A binder for this site on a Streptococcus isochorismatase family protein must cover nonpolar side chains while also accommodating the acidic groups, amides and exposed loop backbone that lie among them. Burying such polar groups without offering them partners is generally costly.

Target sequence: MKEALLVVDMQNQLIEEGPYQLIQMVEGIQKLLANFRERKQPVIFVRHNGLGMLLGSRDWEIYPSLSPQKGEKIIDKTFNSAFKKTDLKEYIDNQAITQLVIVGMQTEYCIDATVKSAFDLDIPVILPIGLTSTFDNLLMSAQTLIAHYSDIWQGRFAQLLSLEDLIK

Starting minibinder, 67 residues: DREERIRELYEQMRAHFGADRAEELYRLLERAPDPAFREFLRLFRYGGGYLDREELFRRLKDVLERQ

A model of the two together, with the target as the first chain:
Amino acid sequence: MKEALLVVDMQNQLIEEGPYQLIQMVEGIQKLLANFRERKQPVIFVRHNGLGMLLGSRDWEIYPSLSPQKGEKIIDKTFNSAFKKTDLKEYIDNQAITQLVIVGMQTEYCIDATVKSAFDLDIPVILPIGLTSTFDNLLMSAQTLIAHYSDIWQGRFAQLLSLEDLIK
Amino acid sequence: DREERIRELYEQMRAHFGADRAEELYRLLERAPDPAFREFLRLFRYGGGYLDREELFRRLKDVLERQ
């Protein structure tokens, strides 16, 4: 089994907007980054660009404490799914990656779209509990959104595991 | 801060929608309550890949005019 860590849209604009439980999420992603790098497993970063996060701007840049290292794959996208009109699938195949561990922003947007795309491509997905996040919207709190999507994903599209279980 | 953020968005709105529409959205943004502003940001960020310019403008305006 060769697993890759997929870090989705952990970009300055989104982080500085203040997502639910930001500190815990960033610290958990840092632990996973260290773990995957130590085990020499692939790390893939995904960056969204569009209005409000223009390519090349500070808002678009990956949050500094989660910076890519030399040689790690970086994917730029303009749709919610990290697979849509990108080379992510080709890279996964070329690297013989058999499982994705997905973390990042936003739970109900790019994370959900990417999880379901991976499922449709028969790529197993693990979502570490607490390592996706989002904001309150007009209908629901961020906490409720995260709980709702976690309930949808578990056992249908992905396997949700604690960070401790993943790192051990 | 929010005021600086709105000024940065204005240039992008001008480039994408033209001056008249950008000015209209800017005036709405200046008085938008935080929930509407956050919804505007999400639509602004993610909607451009799915919606043509006319539909995006309409939806952005709708988001800012709701209470």

All structures and changes in binding described here are computed, not measured.

Initially, the binder's first helix meets target Leu51, Gly52, Leu54 and Asp59. Its third helix places Arg45 among target Gln13, Leu14 and Glu17, and Tyr46 against target His48, Gln106, Tyr109 and Cys110. The following loop reaches target Phe79 and Asn80. Each trial modifies the best design so far, the incumbent, and is compared with it.

In trial 1, F44L+G49A is predicted to strengthen binding. On the third helix, Leu44 keeps the phenylalanine's contacts with target Leu51 and Gly52. In the loop, Ala49 rests on target Phe79, which glycine only grazed, and binder Leu9 also gains contact with target Gly52. A better-fitting leucine or the added methyl could be responsible, but the trial does not separate them. Both substitutions are carried forward.

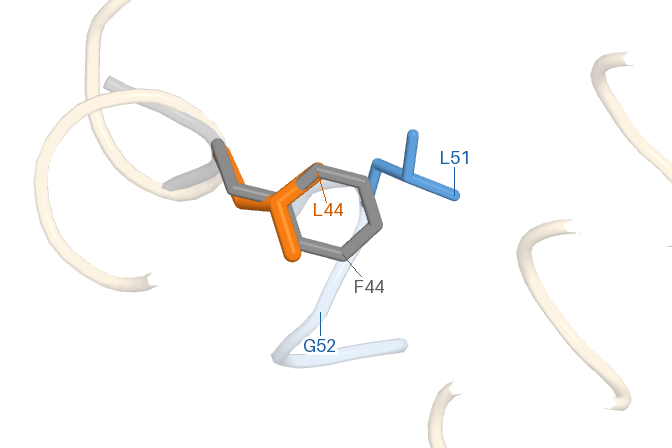
F44L beside target Leu51 and Gly52, with the old side chain in gray, the new one in orange and target residues in blue. Throughout, dashed lines are the polar contacts of just the one model drawn; some don't hold up in repeat predictions, and the text doesn't count them.

Trial 2, Y50E, moves predicted binding upward. Like tyrosine, the glutamate in this loop lies against target Phe79, but it also contacts target Asn80 and hydrogen-bonds to its backbone. Elsewhere, binder Arg42 gains a salt bridge to target Glu17, and binder Glu39 meets target Leu138. The benefit may therefore be spread across the interface. This design becomes the incumbent.

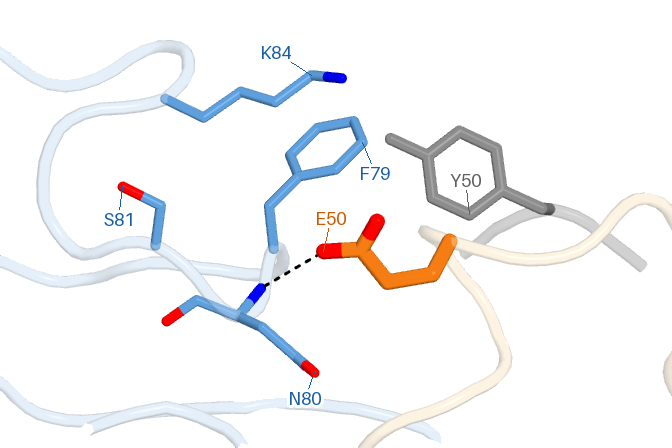
Y50E with target Phe79, Asn80, Ser81 and Lys84.

With R5H in trial 3, modelled binding comes out about equal to the incumbent's. Arg5, on the first helix, forms a salt bridge with target Asp59, whereas the shorter histidine scarcely reaches target Gln13 or Asp59. The ion pair apparently contributes little, as is common where water competes for the charges. Arg5 stays.

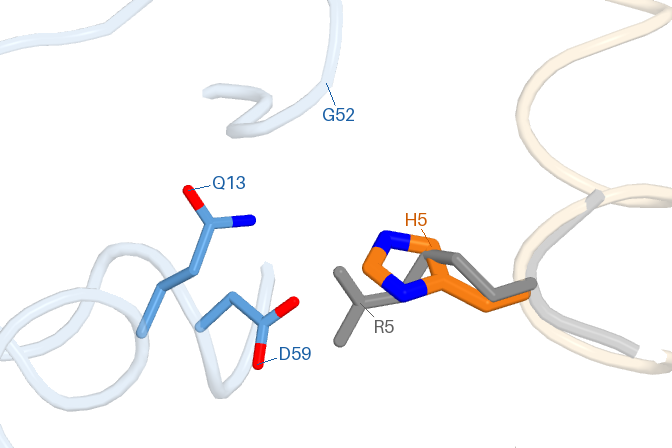
R5H near target Gln13, Gly52 and Asp59.

In trial 4, E39D diminishes predicted affinity. Glu39, on the third helix, leans on target Leu138, and aspartate, one methylene shorter, only brushes that loop. Since the charge is unchanged, lost packing or a carboxylate held less favorably near target Asp136 may explain the decline. The substitution is discarded.

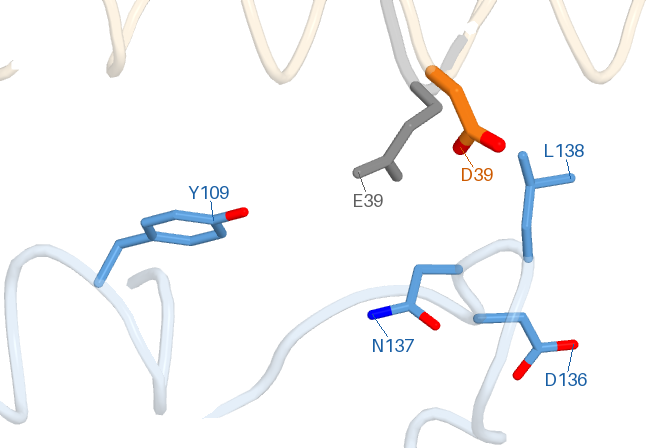
E39D with target Tyr109, Asp136, Asn137 and Leu138.

The computed effect of R42F+L44W on binding, in trial 5, is strongly unfavorable. Binder Arg42 pairs with target Glu17, touches Phe135 and hydrogen-bonds to the Asp136 backbone; phenylalanine trades these for contact with target Tyr109. Binder Trp44 still meets target Leu51, but binder Gln12 loses its hold on target Gly52 and Leu54. Lost polar pairing, displacement by the bulky indole, or both could be at fault. Neither substitution is kept.

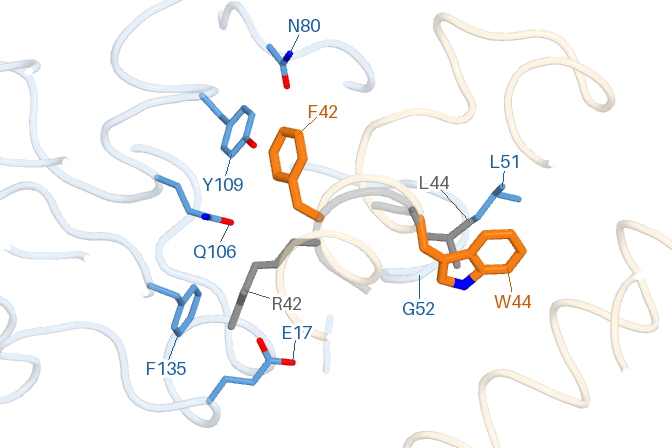
R42F+L44W amid target Glu17, Leu51, Gly52, Tyr109 and Phe135.

In trial 6, Q12R is predicted to weaken binding. This first-helix position keeps its contact with target Leu54, but its hydrogen bond moves from the backbone of target Gly52 to that of Leu51. Binder Arg45 also loses its main-chain hydrogen bond with target Leu51. The longer side chain seems less well matched to this loop, and Gln12 is retained.

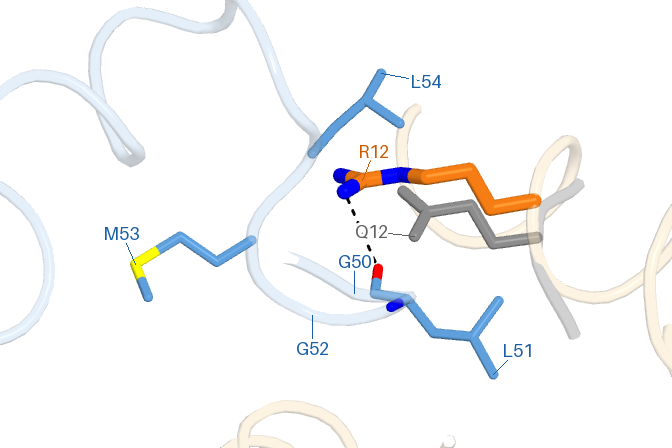
Q12R alongside target residues Gly50 to Leu54.

Trial 7, R45Y, shifts computed binding upward. Arginine at this third-helix position forms a salt bridge with target Glu17 and hydrogen bonds to Gln13 and Gln106. Tyrosine hydrogen-bonds to target Gln13 and Glu17, keeps the contacts with Leu14 and Met53, and adds packing against Gln13 and Gly52. Binder Arg42 takes over the bond to target Gln106. The ring plausibly covers this mixed surface better while its hydroxyl still serves the polar groups. Tyr45 is carried forward.

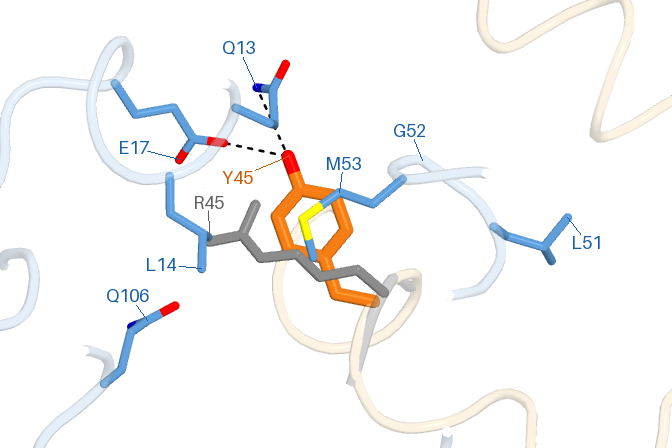
R45Y among target Gln13, Leu14, Glu17, Gly52, Met53 and Gln106.

With P35K in trial 8, predicted binding is about level with the incumbent's. Proline and lysine, early in the third helix, both make only glancing contact with target Leu138, which suggests a peripheral position. A new contact between binder Arg38 and target Phe135 brings no evident benefit, and Pro35 remains.

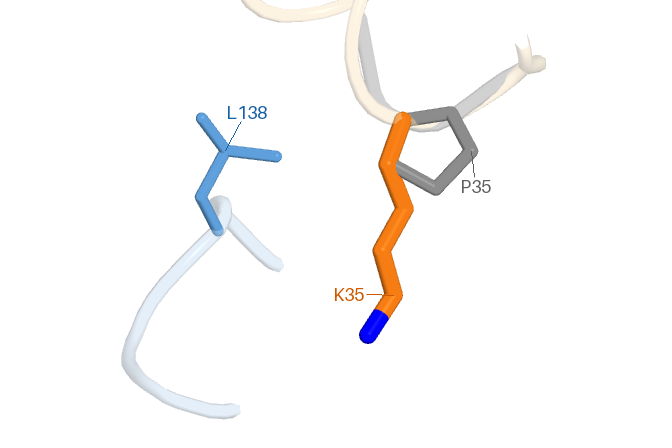
P35K near target Leu138.

In trial 9, Y46F retains the incumbent's predicted affinity. Removing the hydroxyl costs a hydrogen bond to target Gln106, but the ring still sits against target His48, Gln106, Tyr109 and Cys110. Binder Phe46 also touches target Leu14 and bonds through its main chain to target Asn80. The hydroxyl thus appears dispensable, although the incumbent keeps tyrosine.

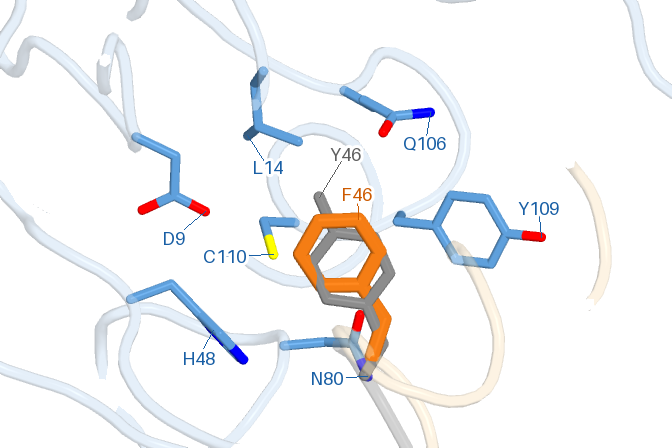
Y46F with target Leu14, His48, Asn80, Gln106, Tyr109 and Cys110.

The modelled effect of G48Y on binding, in trial 10, is essentially null. This loop glycine has no persistent contact with the target, whereas tyrosine reaches target Gly50 and Leu51. The added contact yields no advantage, perhaps because it is offset by the loss of glycine's conformational freedom. The substitution is not adopted.

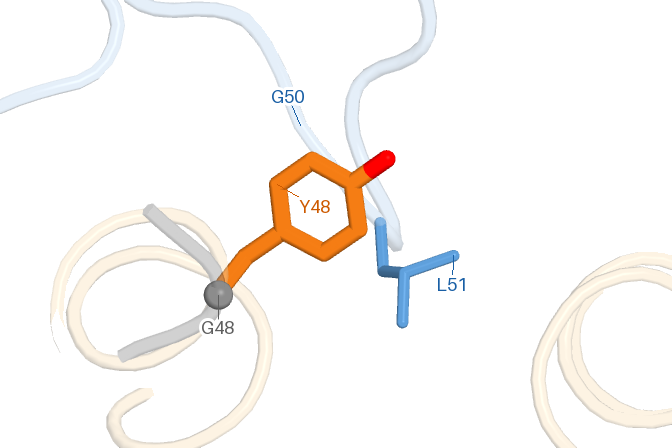
G48Y beside target Gly50 and Leu51.

In trial 11, L44Y is predicted to weaken binding greatly. Tyrosine keeps leucine's contact with target Leu51 and adds Gly52, but the neighboring binder Tyr45 loses its hydrogen bond to target Glu17. A large ring here may disturb the seating of the third helix. That reading also fits the paired trials that removed phenylalanine and introduced tryptophan at this position. Leu44 stays.

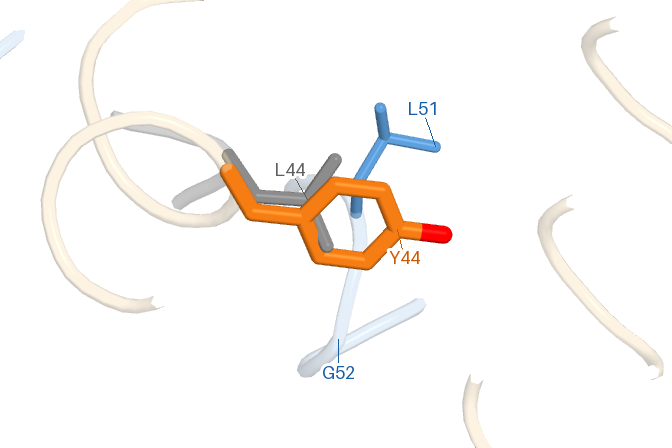
L44Y with target Leu51 and Gly52.

Trial 12, E39A, moves predicted binding in neither direction. Alanine preserves the glutamate's contact with target Leu138, so neither length nor charge seems necessary. Of the side chains tried here, only aspartate gives up most of that contact, and only aspartate fares worse. The incumbent is unchanged.

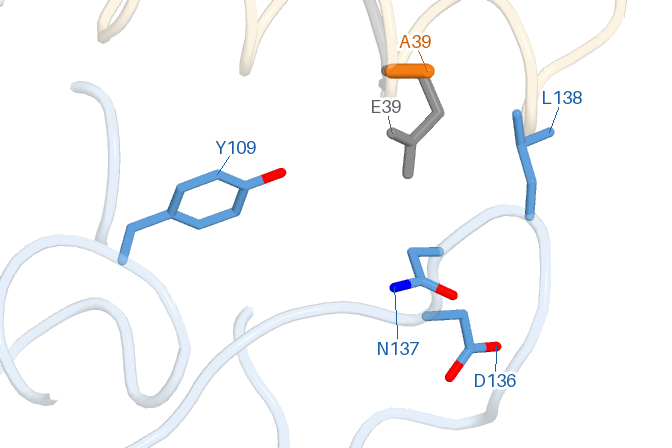
E39A near target Tyr109, Asp136, Asn137 and Leu138.

With Y45R+Y46F in trial 13, computed binding comes out far weaker than the incumbent's. Binder Arg45 recovers its salt bridge to target Glu17 but gives up contact with Gly52. Binder Phe46 keeps its ring contacts, while both it and binder Arg42 lose hydrogen bonds to target Gln106. Because Y46F alone is neutral and R45Y is favorable, the reversion is the likelier cause, although the substitutions may aggravate each other. Both are dropped.

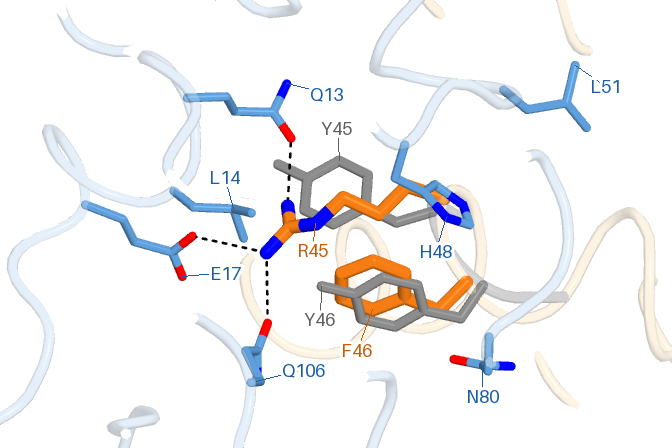
Y45R+Y46F among target Gln13, Leu14, Glu17, His48 and Gln106.

In trial 14, E50A preserves predicted affinity. By this stage, binder Glu50 rests on target Phe79 without its earlier hydrogen bond to Asn80. Alanine makes only marginal contact with that ring, so the remaining packing seems to matter little. Glu50 is kept.

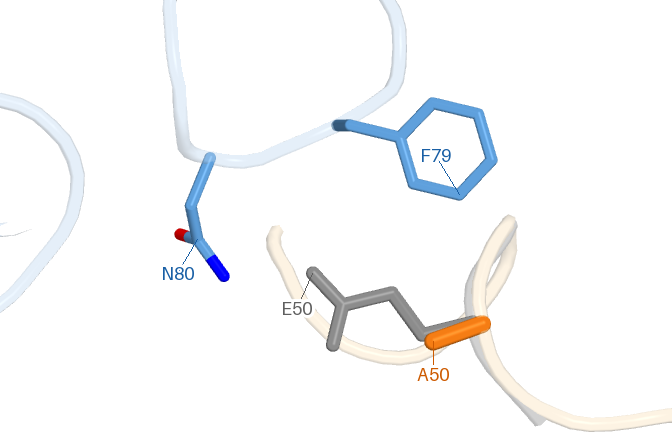
E50A beside target Phe79 and Asn80.

The expected effect of E50Y on binding, in trial 15, is negligible. Both side chains lie against target Phe79. This substitution reverses the favorable one of trial 2 without a penalty, which suggests that the earlier gain depended on its context, possibly the bond to target Asn80 that is now absent. The incumbent stands.

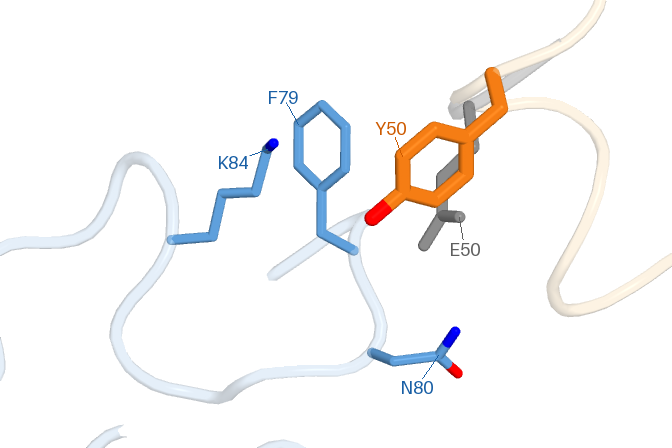
E50Y with target Phe79, Asn80 and Lys84.

In trial 16, Q12M is predicted to weaken binding. Methionine touches target Leu51 but loses the glutamine's contact with Leu54 and cannot replace its hydrogen bond to the Gly52 backbone. Arginine forfeits the same bond even while keeping target Leu54, so that bond is the probable common factor. Binder Gln12 remains.

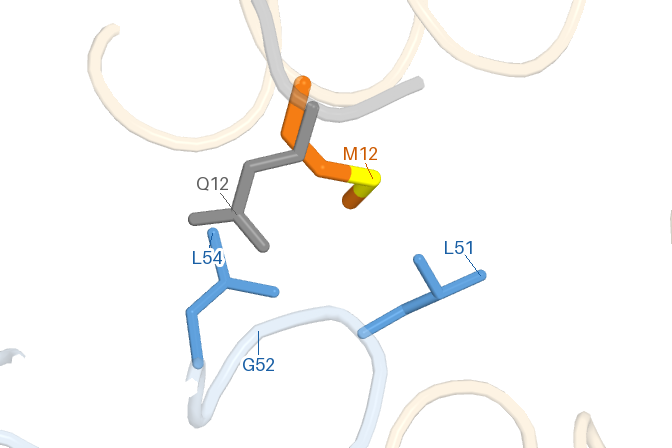
Q12M near target Leu51, Gly52 and Leu54.

Trial 17, Y46M, sends modelled binding sharply downward. Methionine still reaches target Tyr109 and Cys110 but leaves His48 and Gln106. Binder Arg42 also loses target Gln106 and Tyr109, and new hydrogen bonds to target Asn80 do not compensate. Given that phenylalanine is tolerated, this pocket appears to need a broad, rigid ring more than hydrophobicity alone. The substitution is rejected.

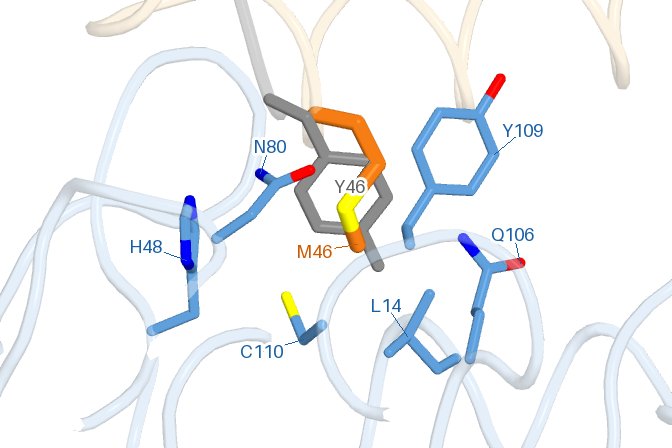
Y46M amid target His48, Asn80, Gln106, Tyr109 and Cys110.

The best design overall is that of trial 7, which carries F44L+R45Y+G49A+Y50E. It is predicted to bind far better than the starting design, and its interface is modelled with confidence.

Final sequence: DREERIRELYEQMRAHFGADRAEELYRLLERAPDPAFREFLRLLYYGGAELDREELFRRLKDVLERQ

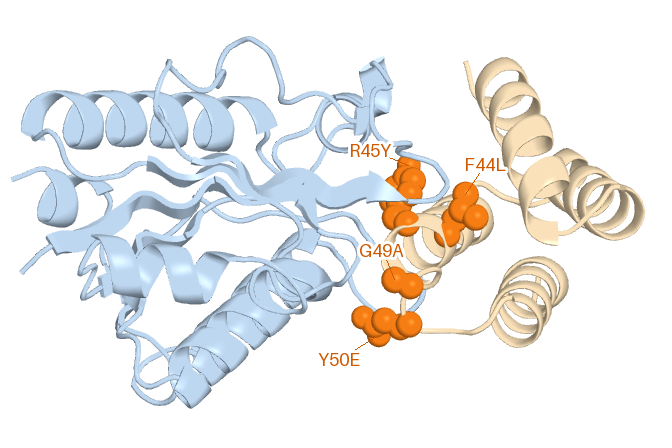
The final complex, with the target in pale blue, the binder in pale orange and side chains that differ from the start as orange spheres.

The predictions favor an interface built around adjacent aromatic residues on the binder's third helix. Position 45 prefers tyrosine to arginine, with the ring covering target Leu14, Gly52 and Met53 and hydrogen bonds reaching target Gln13 and Glu17. Position 46 calls for tyrosine or phenylalanine against target His48, Gln106, Tyr109 and Cys110. Around them, the models favor glutamine at 12 for the target Gly52 backbone and leucine at 44 for target Leu51. Arginine at 42, paired with target Glu17, and alanine at 49, on target Phe79, belong to the favored design, although neither is tested alone.

Binder positions 5, 35, 48 and, in the final context, 50 tolerate the replacements tried, and position 39 accepts glutamate or alanine. The predictions argue against aspartate at 39, arginine or methionine at 12, large rings at 44 and methionine at 46. More generally, they favor added nonpolar contact only where the target's nearby polar groups keep their partners.